# Designing a minibinder for an L,D-TPase catalytic domain-containing protein

The target is an L,D-TPase catalytic domain-containing protein from Pseudomonadota.

Target sequence: MEIVVSPEGWIDWGAGRRRCALGKGGVRPDKREGDGATPAGRFPLRRALYRPDHGPAPATALPCAAIAPEDGWGDDPADPAAYNRPVRLPHPARHERMWRDDALYDLVIVIGHNDDPPVPGLGSAVFVHLARPDWGPTEGCVALTRADMLELLAAAAPGDALVVMQP

Starting binder: VDFDNLDPVEEFIKELALEKLQRLIDYYDEEGERGPSDAELDDLMDRMFRQMRAFKDYYARLYERAQRRRRQQ

Predicted complex (target, then binder):
Amino acid sequence: MEIVVSPEGWIDWGAGRRRCALGKGGVRPDKREGDGATPAGRFPLRRALYRPDHGPAPATALPCAAIAPEDGWGDDPADPAAYNRPVRLPHPARHERMWRDDALYDLVIVIGHNDDPPVPGLGSAVFVHLARPDWGPTEGCVALTRADMLELLAAAAPGDALVVMQP
Amino acid sequence: VDFDNLDPVEEFIKELALEKLQRLIDYYDEEGERGPSDAELDDLMDRMFRQMRAFKDYYARLYERAQRRRRQQ
């Protein structure tokens, strides 16, 4: 299954067009760390993550894991060993906390952007996650509603991909 | 779920869910990792089928496309 994302802010896996929020830097084929852009290209779905304190594990055929308070994600180009990889907190270099204070990471799909292997500086932590209530832009992720994410997760399986169309 | 009393679209959903679970099993086999137990797979099958059936209009459209392709073969 190919999940199509347009630069205009819609997502479609064959269920019809749904709204998504994209990076504040728009869609770019040449994403770099910190540019706020959503990368254009084809990205395999790797796994699902969820907040076990905010809801049950989603019904999905993706490999699925609970987010823990100690889960981080390396985003420091100066730390190549952990760049665009899971880290255990505390971590000495720059990172994201996966255990957020908001609901944005209640459901996450990890995609194969700059991960085989990660190249420092070419972008990190690009996920599919939940949209803000105000539909504000992301820093590069693709964001959709909780209802649409649950529908997508039920349809997804290993070998499926996110396809972000070029402008 | 009573998998012995399904309509044609629900049978299609069941077959899709089984295919997706097989892809998950194959993923863990290829990674050399311990995958879900038989009990965990049974539970996941039930939950996936219920979730997919909640979006029956989408799966009905997929079913009709698949049937048209078979008739054109």

All structures here are computer models of binder and target together, and every binding outcome is a prediction drawn from them.

## The binder's first helix

How does the starting design respond to K20F+R23A+L24V+L44F?

Result: The mutant is predicted to bind far worse, with no reliable placement on the target. In the starting design, Lys20 hydrogen-bonds to the backbone of target Ala155, while Arg23 bonds to the backbone of Pro158 and forms a salt bridge with Asp160. Neither phenylalanine nor alanine has a side chain that can do this, a likely cost, though the leucine replacements may also contribute.

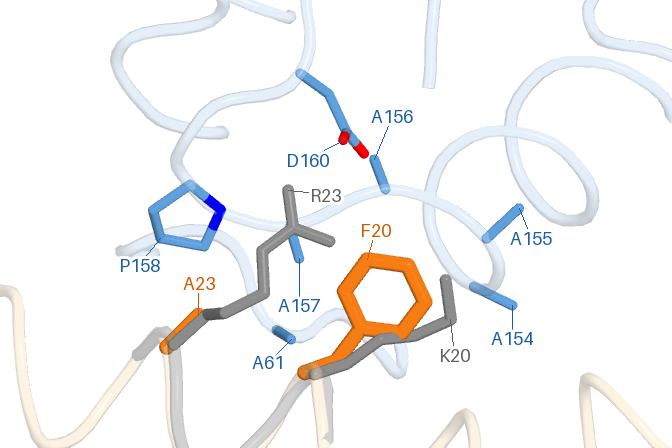
K20F and R23A overlaid on the earlier pose near target Ala155, Pro158 and Asp160, with old side chains gray, new ones orange and target residues blue. Dashes in these pictures mark polar contacts in a single prediction; the discussion ignores those that don't recur across predictions.

What does K20R+R23Q+L24G+Q51N do?

Result: Predicted binding is much worse, and the pose is uncertain. Arginine preserves the charge at position 20, but neutral Gln23 cannot form a salt bridge. Glycine removes the side chain that Leu24 rests against target Ala61 and Pro63, and Asn51 shortens the reach of helix 2 toward Ala59 and Ala154. These effects cannot be separated.

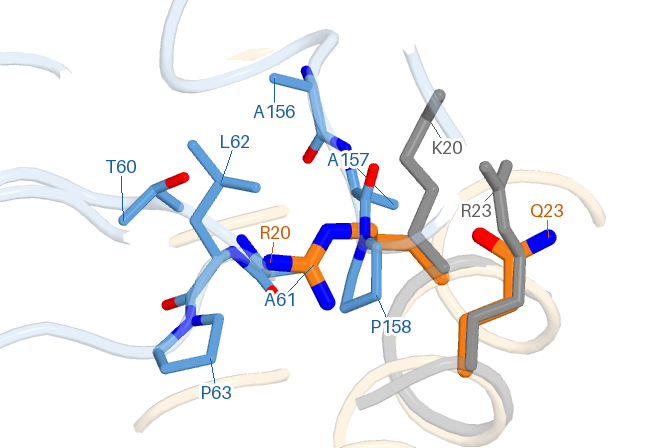
K20R and R23Q overlaid on the earlier pose near target Ala157 and Pro158.

Where does L21V+L24K+Y27N+Y59K lead?

Result: This mutant is also predicted to bind far worse and has no dependable pose. Binder Leu21 and Tyr59 only graze the target, but Leu24 and Tyr27 both cover its Pro63, and Tyr27 also meets Pro158. Proline rings pair well with aliphatic and aromatic groups, so a charged lysine and a small polar asparagine are probably poor substitutes.

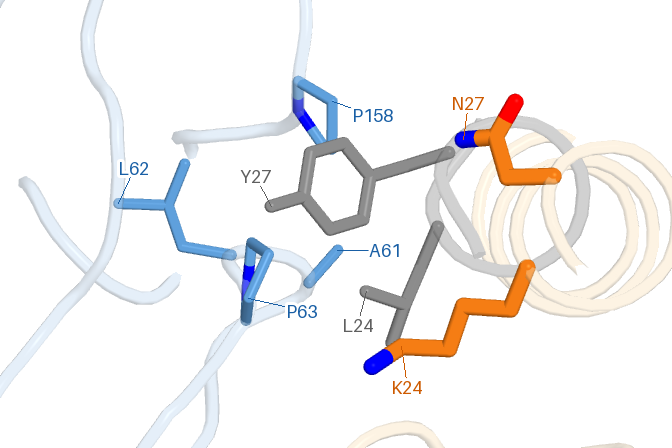
L24K and Y27N overlaid on the earlier pose near target Ala61, Pro63 and Pro158.

## Helix 2 and the neighboring loops

What happens with L44S+M52I, both in helix 2?

Result: The model predicts much worse binding and cannot place the binder confidently. Leu44 merely brushes target Ala59 and Thr60, and Met52 brushes Ala154, so the contacts do not explain a loss this large. These residues may help hold the binder's own helices together.

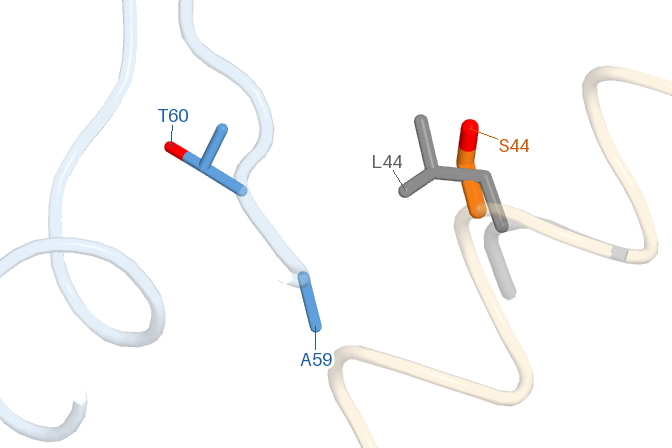
L44S overlaid on the earlier pose near target Ala59 and Thr60.

How does L24D+Y27F+M48F+Q51L compare with the starting design?

Result: It is predicted to bind far worse, without a clear pose. Asp24 puts a negative charge where leucine met nonpolar Ala61 and Pro63 of the target. Phe48 substitutes a rigid ring for the flexible methionine lying along Ala59, Thr60 and Ala61. Either could be harmful, and the loss of polar groups at binder positions 27 and 51 cannot be judged separately.

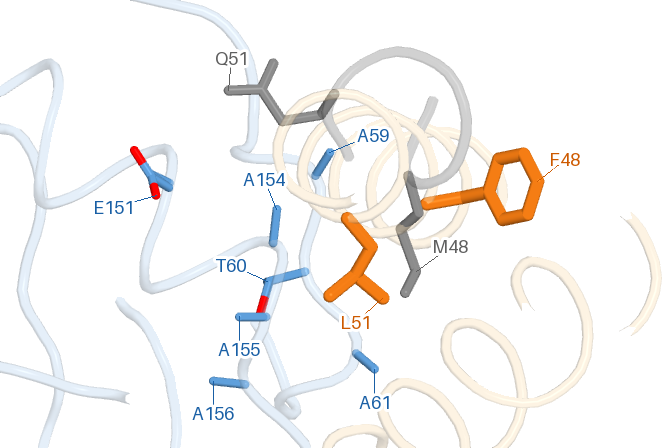
M48F and Q51L overlaid on the earlier pose near target Ala59, Ala61 and Ala154.

What is the effect of Q51R+R61H?

Result: Binding is predicted to be far worse. The binder shifts, neither new residue keeps a steady target contact, and binder Tyr58 loses its hydrogen bond and packing with target Trp13. Gln51 sat against Ala59 and Ala154, whereas Arg61 in helix 3 only skimmed Ala15. A long, charged arginine fitting badly between the alanines is therefore the likelier cause.

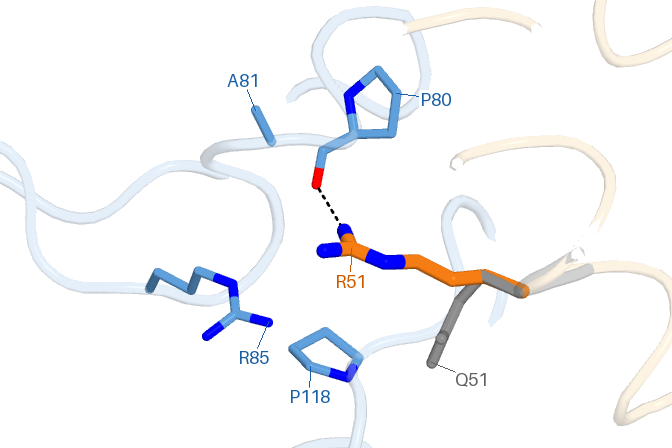
Q51R with the old binder overlaid on the new pose, near target Pro80, Ala81, Arg85 and Pro118.

How does R34A+F55H, in the binder's loops, fare?

Result: The mutant is predicted to bind better and becomes the running best, so both replacements carry forward. Phe55 simply lay against target Glu151, while His55 keeps that packing and adds a hydrogen bond. A ring with a polar nitrogen suits a carboxylate neighbor. Position 34 has no steady target contact before or after, so histidine is the probable source of the gain, although it is not tested alone.

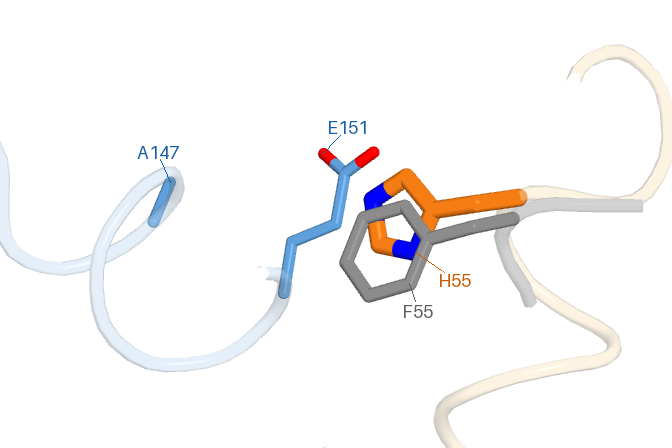
F55H beside target Ala147 and Glu151.

## Around the target's Pro63, Ala154 and Pro158

What does L24V+Y27E+L44Q+R61H do to the running best?

Result: Predicted binding becomes far worse, with no trustworthy pose. Valine has less reach than Leu24 toward target Ala61 and Pro63, and Glu27 trades the ring against Pro63 and Pro158 for a charge. Leu44, which in the running best rests on Ala59, turns polar. Together these changes plausibly erode the nonpolar contact surface, while position 61 was only marginally involved.

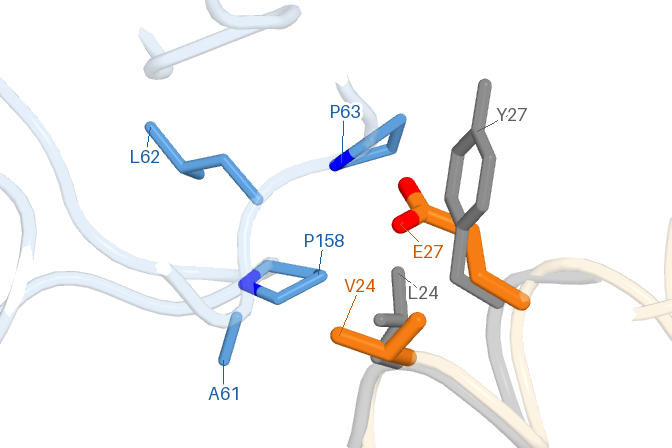
L24V and Y27E overlaid on the earlier pose near target Ala61, Pro63 and Pro158.

And the combination R23M+R47F+M48L+Y58F?

Result: It is predicted to bind much worse, and its placement is unreliable. Met23 cannot pair with target Asp160, and Phe47 cannot copy the hydrogen bond from Arg47 to the backbone of Ala57. Phe58 keeps a ring for Trp13, Gly14 and Ala15 but lacks the hydroxyl that probably bonds to the Trp13 backbone. These losses could mask any effect of Leu48.

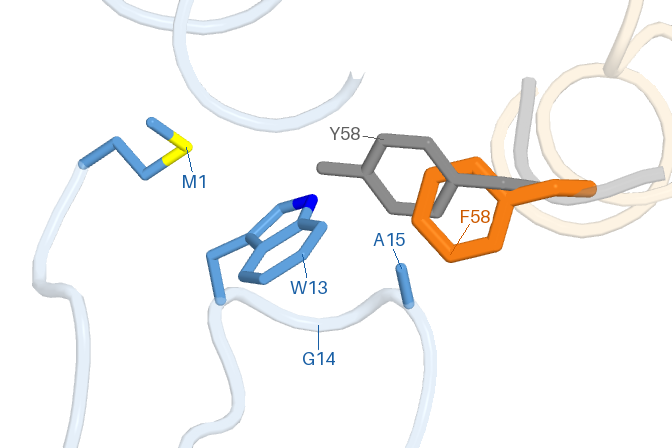
Y58F overlaid on the earlier pose near target Trp13, Gly14 and Ala15.

What follows from L21N+Q51L?

Result: The prediction is for far worse binding and an unresolved pose. Leu21 has only a glancing contact with target Ala61, and Gln51 lies against Ala154. Leucine would seem a reasonable partner for alanine, so the contacts offer little explanation. A polar Asn21 may instead disturb the binder's own packing.

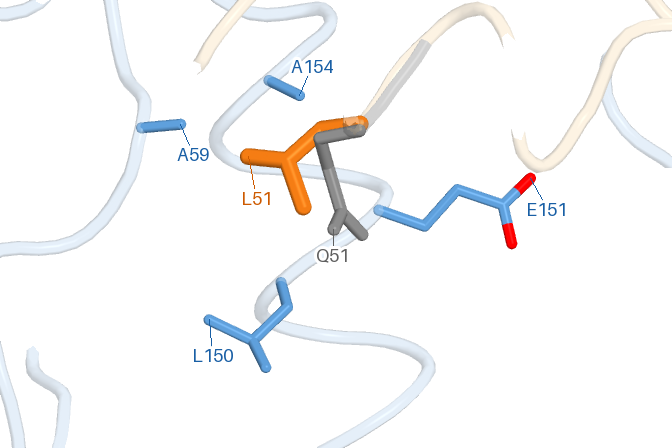
Q51L overlaid on the earlier pose near target Ala59, Glu151 and Ala154.

How does K20R+L24G+D29R+H55N measure up?

Result: The mutant is predicted to bind worse than the running best. Arg20 keeps the hydrogen bond to target Ala155 and the packing on Ala155 and Ala157, Asn55 still bonds to Glu151, and position 29 stays out of contact. Gly24, however, only grazes Ala61 and Pro158 and no longer covers Pro63. That lost packing is the likeliest cost, even though binder Tyr28 now settles on Pro63 and Met52 on Ala154.

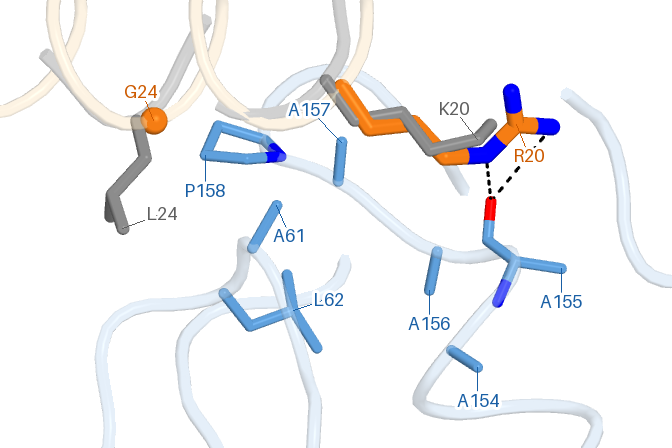
K20R and L24G near target Ala61, Ala155, Ala157 and Pro158.

What about R23Q+D46Y+Q51N+H55N?

Result: Much worse binding is predicted, with no convincing pose. Asn55 could bond to target Glu151 in the previous mutant, and Asp46 has no steady target contact. Suspicion therefore falls on Gln23, which gives up the salt bridge to Asp160, and on the shorter Asn51 facing Ala154.

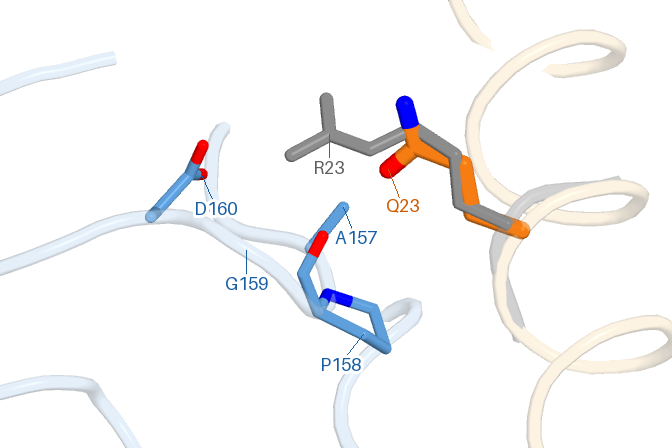
R23Q overlaid on the earlier pose near target Ala157, Pro158 and Asp160.

## Along the target's Ala57 to Ala61 loop

What comes of L44F+Q51L?

Result: This pair is predicted to bind far worse, and the binder finds no reliable position. Phenylalanine may be too bulky where Leu44 meets target Ala59, and Leu51 removes the amide beside Ala154. Every mutant so far with Q51L fares badly, which suggests that extra hydrophobicity does not help here, but each has other replacements too.

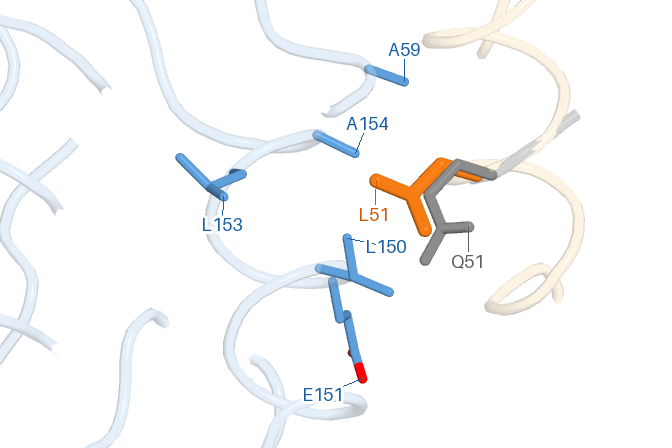
Q51L overlaid on the earlier pose near target Ala59, Leu150 and Ala154.

How does helix 1 respond to L21Y+R23F?

Result: The mutant is predicted to bind far worse and lacks a well-defined pose. Phe23 might still lie against target Ala157 and Pro158, but it offers neither the backbone hydrogen bond nor a charge for Asp160. Alanine, glutamine and methionine at this position also accompany large losses, consistent with a need for arginine. The bulk of Tyr21 near Ala61 may add to the problem.

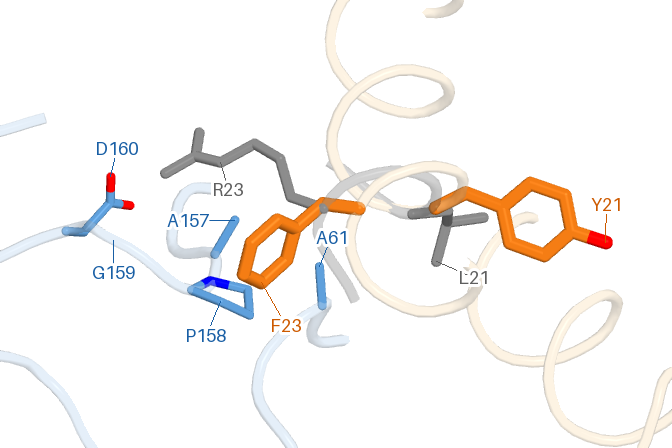
R23F and L21Y overlaid on the earlier pose near target Ala61, Pro158 and Asp160.

What does L21P+L44A change?

Result: Predicted binding is again far worse, with the pose in doubt. Proline lacks the backbone hydrogen that a helix relies on, so it may distort helix 1 between Lys20 and Arg23. Ala44 removes most of the side chain that met target Ala59. Both smaller and larger replacements at positions 21 and 44 appear in poor mutants, hinting that leucine's particular shape matters.

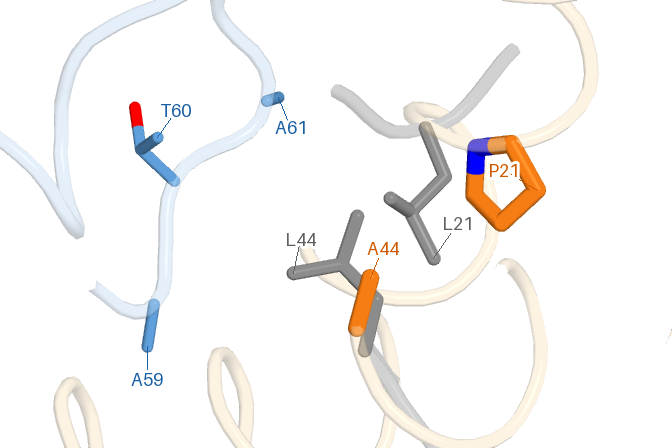
L44A and L21P overlaid on the earlier pose near target Ala59, Thr60 and Ala61.

Where does Y28H+L44V+R47K+H55F land?

Result: It is predicted to bind much worse, without a credible pose. Returning to Phe55 forfeits the hydrogen bond to target Glu151, but the starting design holds its pose with that residue, so more is probably involved. Lys47 may not reach the Ala57 backbone as arginine does, and Val44 shortens the side chain facing Ala59. His28 alters a residue that only skims Pro63 and Cys64.

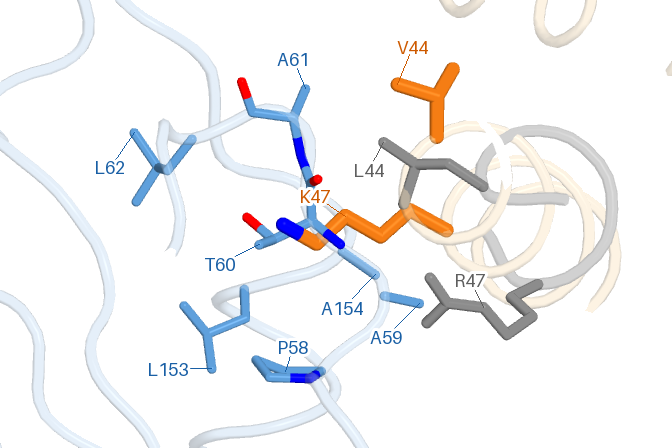
R47K and L44V overlaid on the earlier pose near target Pro58, Ala59 and Thr60.

How does F3Y+D43E+M48L+R50A perform?

Result: The mutant is predicted to bind better, and it becomes the running best with all four replacements. Met48 lay along target Ala59, Thr60 and Ala61, whereas Leu48 packs against Ala154. Positions 3, 43 and 50 make no steady target contact in either form. Leucine may fit the small nonpolar surface well, but the other replacements could act through the binder's fold. M48L also appeared in a far worse mutant, so it guarantees no gain.

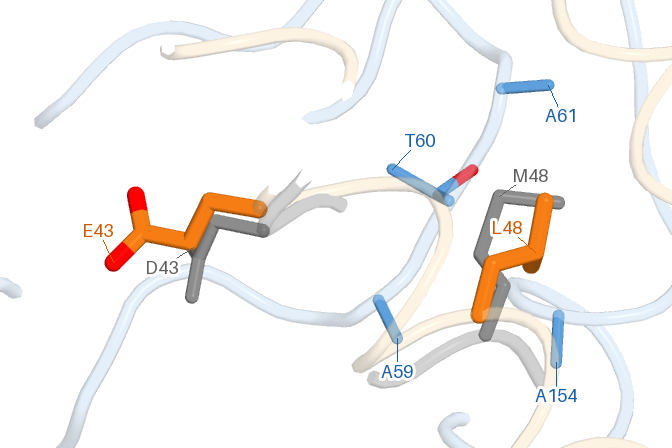
M48L and D43E near target Ala59, Thr60, Ala61 and Ala154.

What is the effect of K20N+L21Y+R47A+L48M?

Result: Binding is predicted to be far worse than for the running best, and the placement is uncertain. Asn20 is probably too short to bond to the backbone of target Ala155, and Ala47 has no side-chain donor for Ala57. Tyr21 adds bulk near Ala61. Met48 reverses a recent replacement, but earlier designs hold their pose with it, so it is unlikely to be the sole cause.

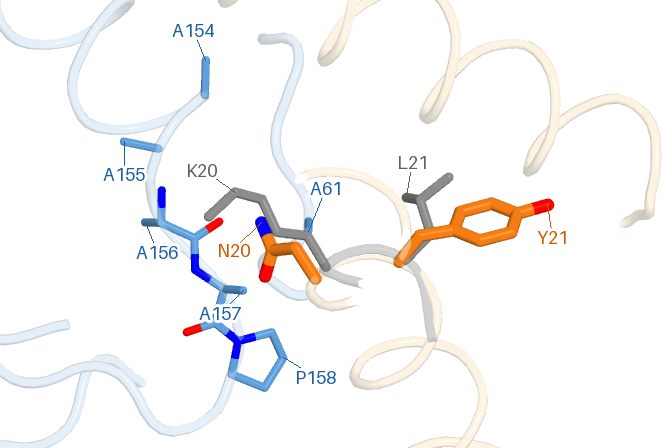
K20N and L21Y overlaid on the earlier pose near target Ala61, Ala155 and Ala157.

## The whole interface

The best design overall carries F3Y+R34A+D43E+M48L+R50A+F55H. It is predicted to bind far better than the starting design, with a confidently modelled interface.

Final binder: VDYDNLDPVEEFIKELALEKLQRLIDYYDEEGEAGPSDAELDELMDRLFAQMRAHKDYYARLYERAQRRRRQQ

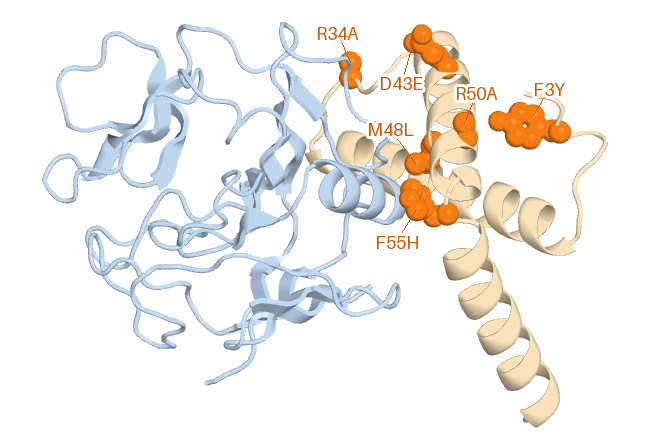
The final complex, with the target pale blue, the binder pale orange and side chains that differ from the start as orange spheres.

The predictions favor a nonpolar contact surface supported by long polar side chains. On helix 1, binder Leu24, Tyr27 and Tyr28 cover target Pro63, with Leu24 also meeting Ala61 and Tyr27 meeting Pro158. On helix 2, Leu48, Gln51 and Met52 gather around Ala154. Around these patches, position 20 suits lysine, or possibly arginine, for the Ala155 backbone. Arg23 serves Pro158 and Asp160, Arg47 reaches the Ala57 backbone, and Tyr58 bonds to and packs against Trp13. Position 55 favors a hydrogen-bonding partner for Glu151, with histidine in the best design.

The predictions argue against removing the charge at position 23, putting small or charged residues at 24 and 27, or replacing Gln51 or Arg47. They also favor keeping Leu21 and Leu44, despite their modest target contacts. Because every mutant combines replacements, these preferences are inferences from recurring patterns.